The surface this binder covers is mostly strand, with a glycine-bearing loop at one edge. It mixes greasy side chains, two exposed tyrosines and several acids, so it offers both hydrophobic contact and partners for positive charge. The target is UPF0145 protein F2729_02025 from an Actinomycetes bacterium, and the sequence shown may be only one of its domains. All structures and binding outcomes here come from computer prediction; nothing has been measured.

Target sequence: MPQLTTPDIEWACTPKLGVIMLIVTTNDAPGYKITKLIGEVSGLTVRTRHIGSQIGASLKSIVGGELAGMTKQLAEAREEAMERLSENARQAGANAIIAMRFDSNELGGIYQEILAYGTAVVIEPLN
Starting binder, a 90-residue minibinder: GLEAFLRGLSPSQGHKYLRNRRRLYRLTLEYLERKGYDMDEVSFEEFREAFYYVVENDRDIYRFYAGQPDALEELLEISYMAFKAERARQ

Two binder helices do most of the work. Helix 2 runs past target residues Glu40, Leu44, Val46, Asp103, Tyr111, Glu113 and Leu115. Helix 5 covers Thr48, Leu107, Gly108, Ile110 and Tyr111. Helix 1 adds Leu6 against Val46. Each round below is compared with the baseline, meaning the best design so far.

## Round 1: Glu86→Leu

Once the Glu86→Leu variant is considered, binding is expected to stay level with the baseline. Binder Glu86 sits on helix 5, where its side chain hydrogen-bonds to the backbone of target Gly108 and rests against that glycine. Leu86 keeps the contact but cannot make the hydrogen bond. Perhaps that bond is worth little here, or the greasier side chain makes up for it. The baseline keeps Glu86.

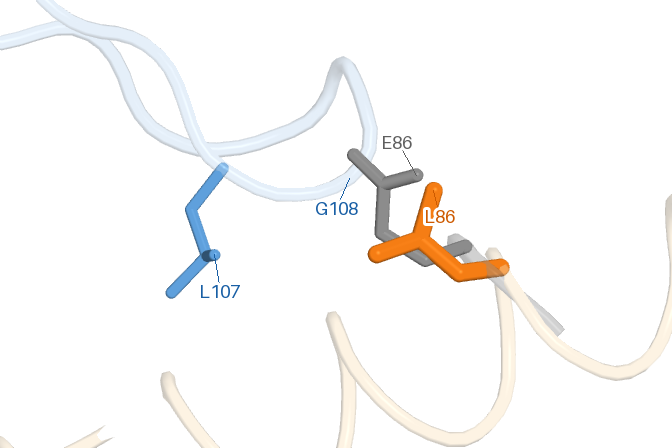
Close-up of Glu86→Leu with target residues Leu107 and Gly108; the old side chain is gray, the new one orange and the target's residues blue. Throughout, dashed lines are the polar contacts of just the one model drawn; only those that persist from model to model count as bonds in the text.

## Round 2: Leu2→Ser

The Leu2→Ser variant binds the target about equally, probably. Leu2 is on helix 1 of the binder and has no steady partner on the target; neither does Ser2. With nothing gained or lost at the interface, a level prediction is unsurprising. Leu2 stays in the baseline.

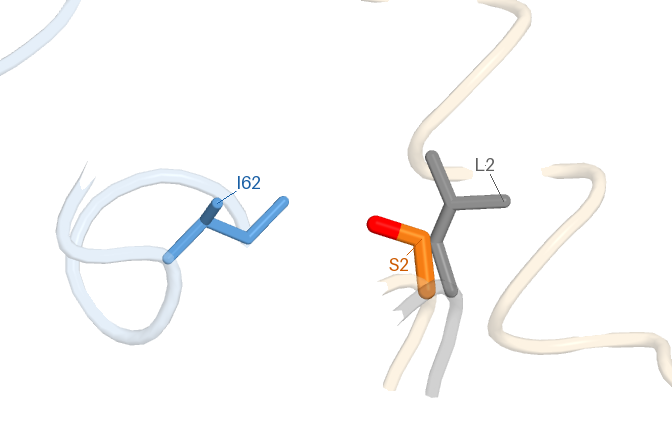
Close-up of Leu2→Ser, with target residue Ile62 drawn.

## Round 3: Ala82→Tyr

Within the binder, the Ala82→Tyr mutation is not predicted to alter affinity for the target. Ala82, on helix 5, nestles against target Leu107 and Ile110. Tyr82 keeps Leu107 but loses Ile110, and the whole pose shifts. Binder Tyr25 gives up Leu107 and Tyr17 gives up Val46, while binder Glu3 gains contact with Arg47 and a hydrogen bond to the backbone of Thr48. The likely reading is that a bulky ring forces a rearrangement whose gains and losses roughly cancel. Ala82 remains.

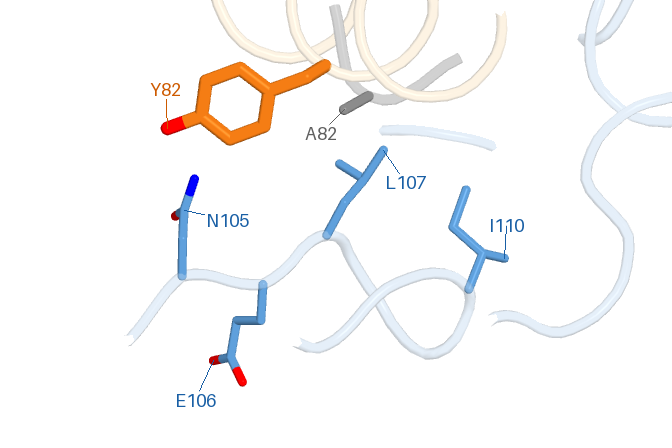
Close-up of Ala82→Tyr, with target residues Asn105, Glu106, Leu107 and Ile110.

## Round 4: Ser79→Met

Scored Ser79→Met. Predicted verdict: gain. Ser79 on helix 5 has no steady target contact, and Met79 only grazes target Leu107. Meanwhile binder Ala85 and Arg89 lose their contacts with Gly108, and Arg21 moves from Tyr111 to Glu113. A longer, greasier side chain near Leu107 is plausible chemistry, but these contacts don't really explain the improvement. Met79 joins the baseline.

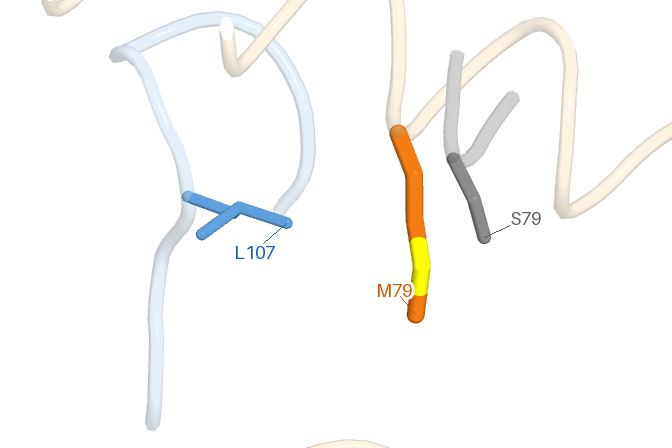
Close-up of Ser79→Met, with target residue Leu107.

## Round 5: Leu18→Phe/Ile78→Arg

Affinity for the target after Leu18→Phe/Ile78→Arg: reduced, by prediction. Leu18 on helix 2 sits against target Asp103, Glu113 and Leu115; Phe18 touches more, adding Leu44, Ser104, Asn105 and Ile114. On helix 5, Arg78 keeps Ile78's contact with Tyr111. Elsewhere, binder Tyr17 loses its hydrogen bond to Tyr111 and Met81 loses Ile51. The larger ring may disturb its neighbors, but the round can't say which mutation does the harm. Neither is kept.

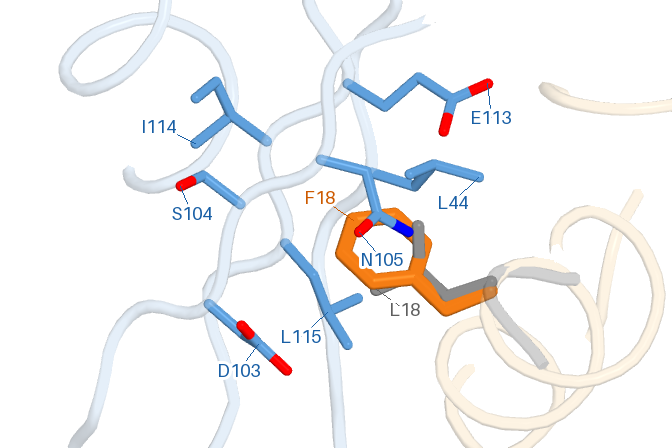
Close-up of Leu18→Phe, with target residues Leu44, Asp103, Ser104, Asn105, Glu113, Ile114 and Leu115.

## Round 6: Leu18→Arg

Once the Leu18→Arg variant is considered, binding is expected to decrease relative to the baseline. On paper Arg18 looks attractive: it forms salt bridges with target Asp103 and Glu113, hydrogen-bonds to Asn105 and still touches Leu115. But binder Arg22 loses its hydrogen bond to Asn105, and Tyr17 loses one to Glu113. A likely reason is that the long, charged side chain displaces neighbors already serving these polar groups. Leu18 stays.

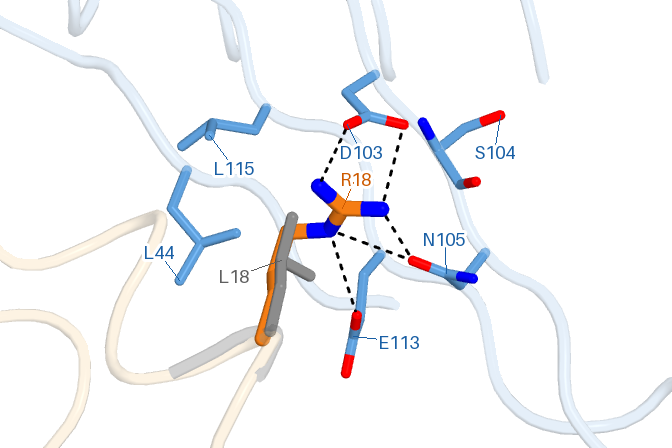
Close-up of Leu18→Arg, with target residues Leu44, Asp103, Ser104, Asn105, Glu113 and Leu115.

## Round 7: Pro11→Leu

The Pro11→Leu variant binds the target worse, probably. Pro11 lies on helix 2, where its backbone hydrogen-bonds to target Ser42 and its side chain rests against Asn88. Leu11 does all of this too. Ala85 and Arg89 even regain Gly108, while Met81 drops Ile51. The contacts don't account for the loss, so no cause is offered. Pro11 stays.

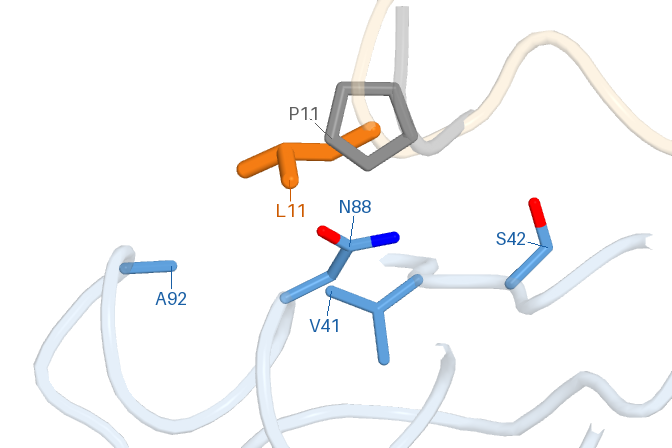
Close-up of Pro11→Leu, with target residues Val41, Ser42, Asn88 and Ala92.

## Round 8: Ile78→Trp

Within the binder, the Ile78→Trp mutation is predicted to leave affinity for the target unchanged. Ile78 on helix 5 leans on target Tyr111. Trp78 keeps that and adds Thr48 and Ile110, and binder Leu75 reaches Tyr111 as well. More contact without a better prediction suggests that Ile78 already fills this spot adequately. The baseline keeps Ile78.

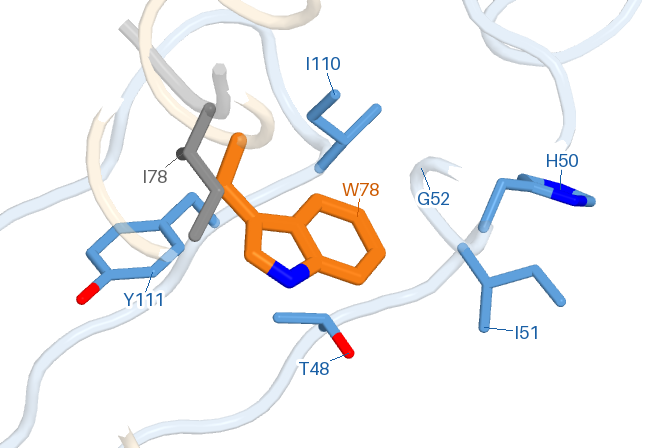
Close-up of Ile78→Trp, with target residues Thr48, His50, Ile51, Gly52, Ile110 and Tyr111.

## Round 9: Leu18→Arg/Met81→Glu

Scored Leu18→Arg/Met81→Glu. Predicted verdict: loss. Arg18 makes a salt bridge with target Asp103 but no longer touches Leu115. On helix 5, Met81 rests on Ile51, whereas Glu81 only skims Ile51, Ile55 and Ile110. The pose shifts, and binder Tyr17 lets go of Glu113. An acid suits these isoleucines poorly, but Leu18→Arg already scores worse alone on this same baseline, so the share due to Glu81 is unknown. Both mutations are dropped.

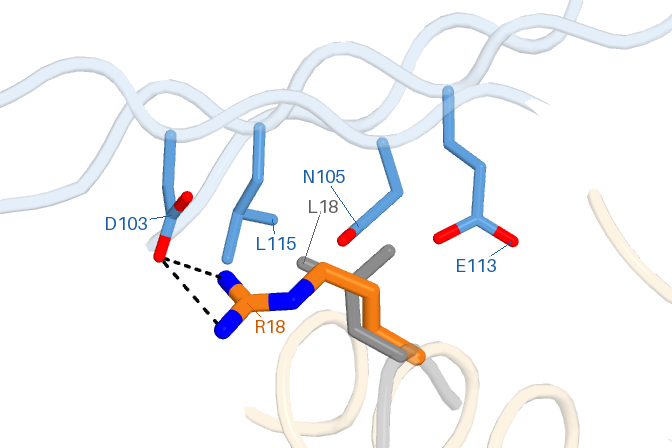
Close-up of Leu18→Arg in the double mutant, with target residues Asp103, Asn105, Glu113 and Leu115.

## Round 10: Leu2→Phe

Affinity for the target after Leu2→Phe: improved, by prediction. Leu2 on helix 1 only grazes target Tyr111 in the baseline; Phe2 settles against Val46. The pose shifts, too. Binder Arg22 gains a salt bridge with Glu113, Arg21 moves from Glu113 to Tyr111, and Ala85 regains Gly108, at the cost of Tyr17's contacts with Glu113. The bigger hydrophobic side chain probably helps by finding a greasy partner, though the shift may matter as much. Phe2 joins the baseline.

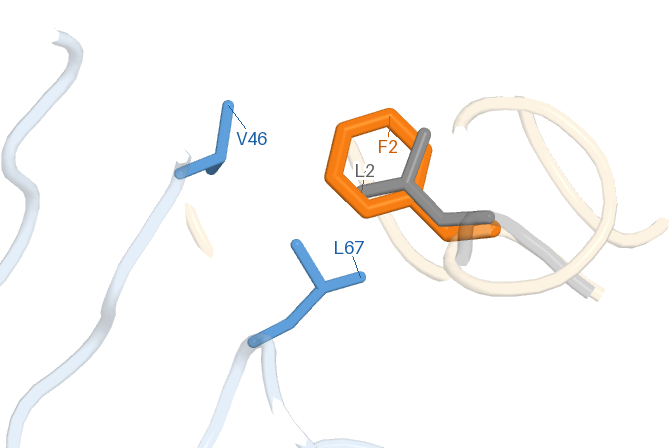
Close-up of Leu2→Phe, the old binder laid onto the new pose, with target residues Val46 and Leu67.

## Round 11: Leu18→Arg

Once the Leu18→Arg variant is considered on the new baseline, binding is expected to decrease by a large margin. Arg18 again bridges target Asp103 and Glu113, hydrogen-bonds to Asn105 and touches Leu115. This time binder Arg22 loses its own salt bridges to the same two acids. The new charge appears to replace existing pairing rather than add to it. Leu18 stays.

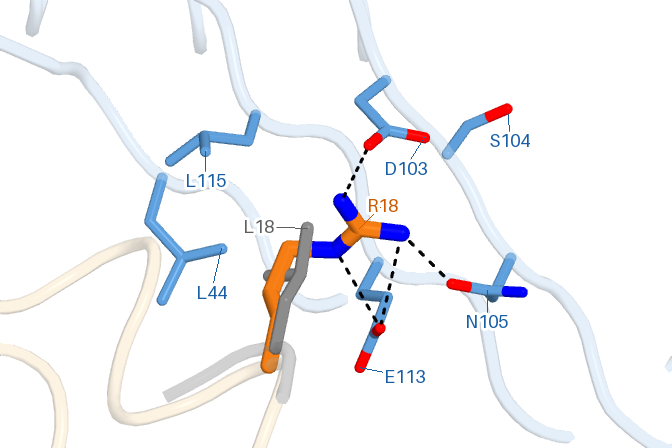
Close-up of Leu18→Arg, with target residues Leu44, Asp103, Ser104, Asn105, Glu113 and Leu115.

## Round 12: Tyr17→Ile/Leu18→Arg

The Tyr17→Ile/Leu18→Arg variant binds the target far worse, probably. Tyr17 on helix 2 touches target Leu44 and Val46 and hydrogen-bonds to Tyr111; isoleucine cannot make that bond through its side chain. The model doesn't settle on a trustworthy placement for the double mutant, so its new contacts can't be read. Leu18→Arg alone is already predicted far worse here, which leaves Ile17's contribution open. Neither is kept.

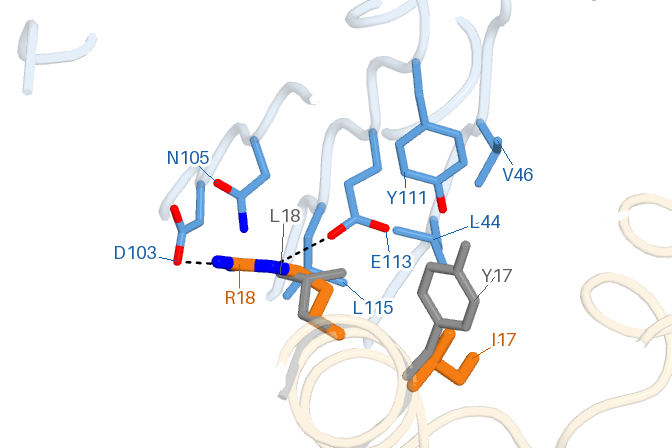
Close-up of Tyr17→Ile/Leu18→Arg, with target residues Leu44, Val46, Asp103, Asn105, Tyr111, Glu113 and Leu115.

## Round 13: Arg7→Gln/Gly14→Ala

Within the binder, the Arg7→Gln/Gly14→Ala change is predicted to increase affinity for the target. Position 7, on helix 1, has no steady target contact before or after. On helix 2, Gly14 just brushes Ser42 and Leu115, while Ala14 sits firmly against Leu115. Nearby Pro11 trades its backbone hydrogen bonds to Ser42 for contact with Glu40, Val41 and Ser42. The added methyl group plausibly helps, but the two mutations are never separated. Both join the baseline.

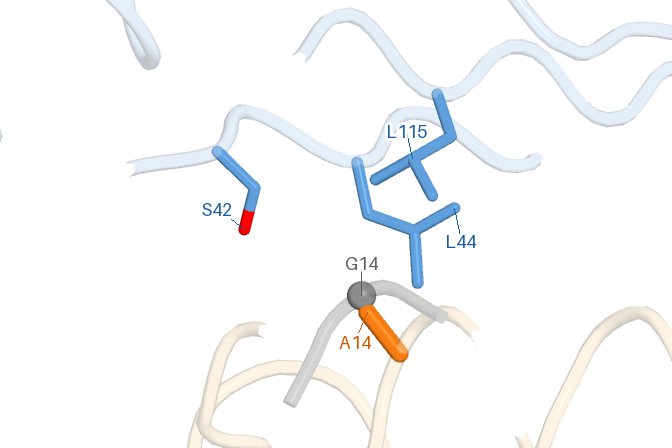
Close-up of Gly14→Ala, with target residues Ser42, Leu44 and Leu115.

## Round 14: Arg21→Ser

Scored Arg21→Ser. Predicted verdict: loss, and a large one. Arg21 on helix 2 lies against target Tyr111 and forms a salt bridge with Glu113. Ser21 manages only a hydrogen bond to Glu113. The pose shifts, Arg22 loses its salt bridge with Glu113, and Ala85 leaves Gly108. The short, neutral side chain probably gives up both reach and charge. Arg21 stays.

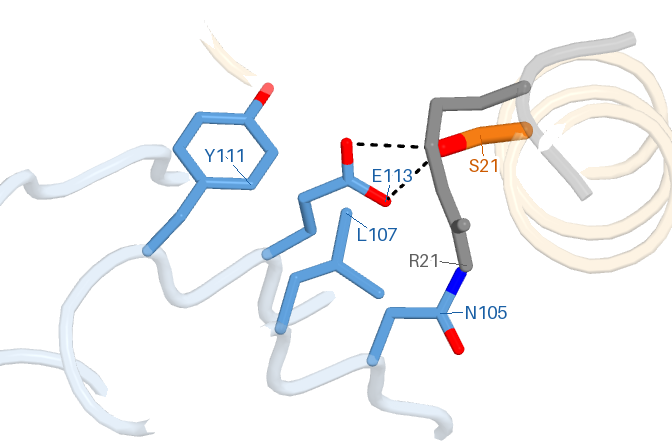
Close-up of Arg21→Ser, with target residues Asn105, Leu107, Tyr111 and Glu113.

## Round 15: Ala14→Ser/Arg21→Gln

Affinity for the target after Ala14→Ser/Arg21→Gln: reduced, by prediction. Ser14 keeps the contact with target Leu115. Gln21 hydrogen-bonds to Tyr111 and touches Glu113, but has no charge for a salt bridge. Arg22 loses its salt bridge with Glu113 as well, although Tyr17 gains a hydrogen bond there. Lost charge pairing is a reasonable suspect, with Ser14's part unresolved. The baseline is unchanged.

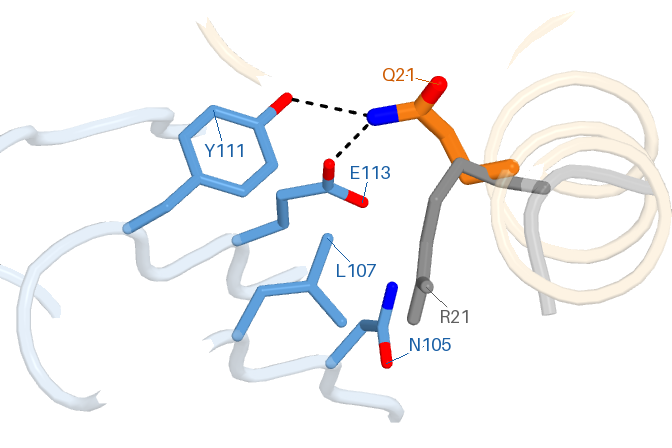
Close-up of Arg21→Gln, with target residues Asn105, Leu107, Tyr111 and Glu113.

## Round 16: Leu6→His/His15→Asp

Once the Leu6→His/His15→Asp variant is considered, binding is expected to fall far below the baseline. Leu6 on helix 1 rests on target Val46; His6 merely skims Leu44 and Val46. His15 on helix 2 hydrogen-bonds to Glu40 and covers Leu115 and Tyr117, while Asp15 just reaches Leu115. Pro11 also loses Glu40, Val41 and Ser42. Putting an acid near Glu40 is probably unfavorable, but the two mutations can't be told apart. Both are dropped.

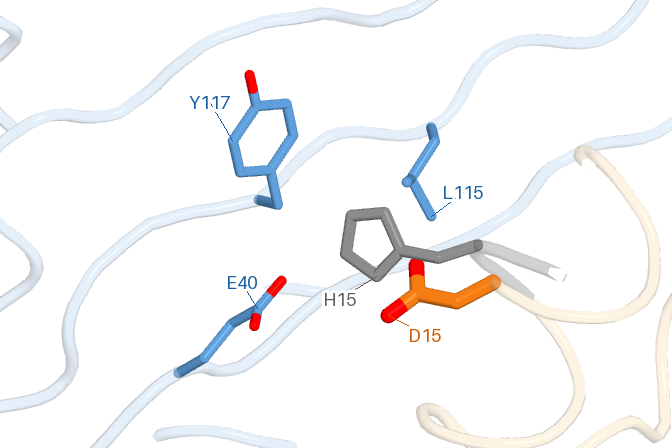
Close-up of His15→Asp, with target residues Glu40, Leu115 and Tyr117.

## Round 17: Glu3→Val/Arg21→Lys

The Glu3→Val/Arg21→Lys variant binds the target far worse, probably. Position 3, on helix 1, has no steady target contact either way. Lys21 keeps the charge, the salt bridge with target Glu113 and the contact with Tyr111. What goes is Arg22's salt bridge with Glu113, replaced by a side-chain hydrogen bond to the backbone of Ser104. That lost pairing may contribute, but it hardly explains so large a drop, and Val3's share is unknown. The baseline stands.

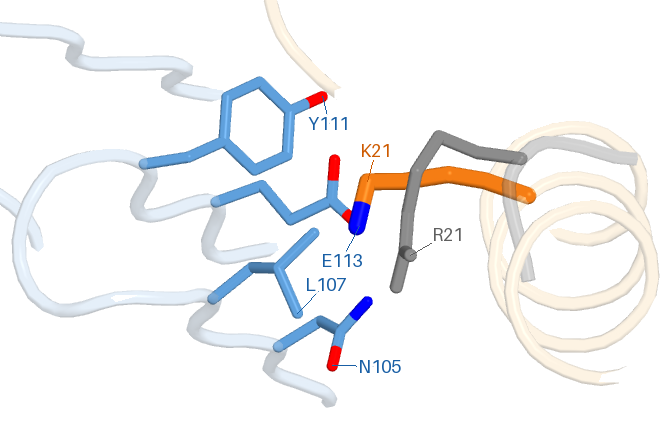
Close-up of Arg21→Lys, with target residues Asn105, Leu107, Tyr111 and Glu113.

## Where the design ends up

The best design is the round 13 variant, carrying Leu2→Phe, Arg7→Gln, Gly14→Ala and Ser79→Met. It is predicted to bind far better than the start.

Final binder: GFEAFLQGLSPSQAHKYLRNRRRLYRLTLEYLERKGYDMDEVSFEEFREAFYYVVENDRDIYRFYAGQPDALEELLEIMYMAFKAERARQ

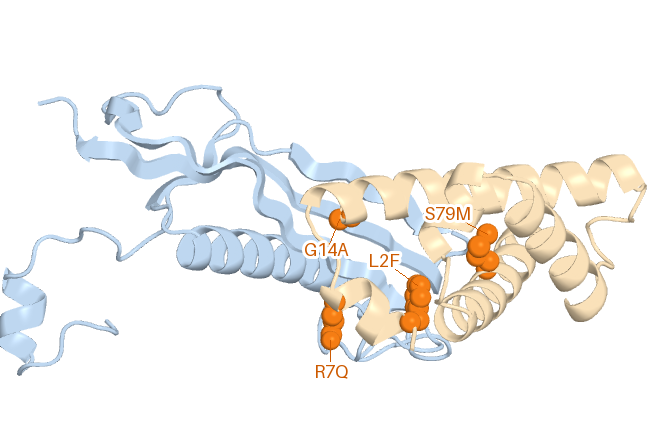
The whole final complex, target pale blue and binder pale orange, with the side chains that differ from the start as orange spheres.

## What this target wants from a binder

The predictions favor a helix 2 that alternates hydrophobic and positively charged contacts. Position 18 wants leucine against target Asp103 and Leu115: arginine lowers the prediction every time, and phenylalanine does so alongside a second mutation. Position 21 wants arginine, beside Tyr111 and Glu113. Serine alone is costly there, and glutamine and lysine also do worse, though each arrives with another mutation. Arg22 pairs with Asp103 and Glu113, so avoid placing a competing charge next to it.

Keep Pro11, even though the contacts don't show why leucine is worse. A small side chain at 14 suits Leu115, with alanine the best seen. His15 by Glu40 and Leu6 on Val46 look worth keeping, but they are only tested together. Tyr17 is probably useful, yet never tested alone.

Helix 5 is more forgiving. Position 78 favors a hydrophobic side chain against Tyr111, and tryptophan does no better than isoleucine. Small Ala82 suffices by Leu107 and Ile110, and Glu86 by Gly108 can be replaced by leucine without predicted cost. Met79 helps for reasons the contacts leave unclear. At position 2, on helix 1, phenylalanine beats leucine, though its contact with Val46 is not steady in the final model.

The broad lesson is that extra contacts or salt bridges don't guarantee a better prediction, especially when they displace partners already in place.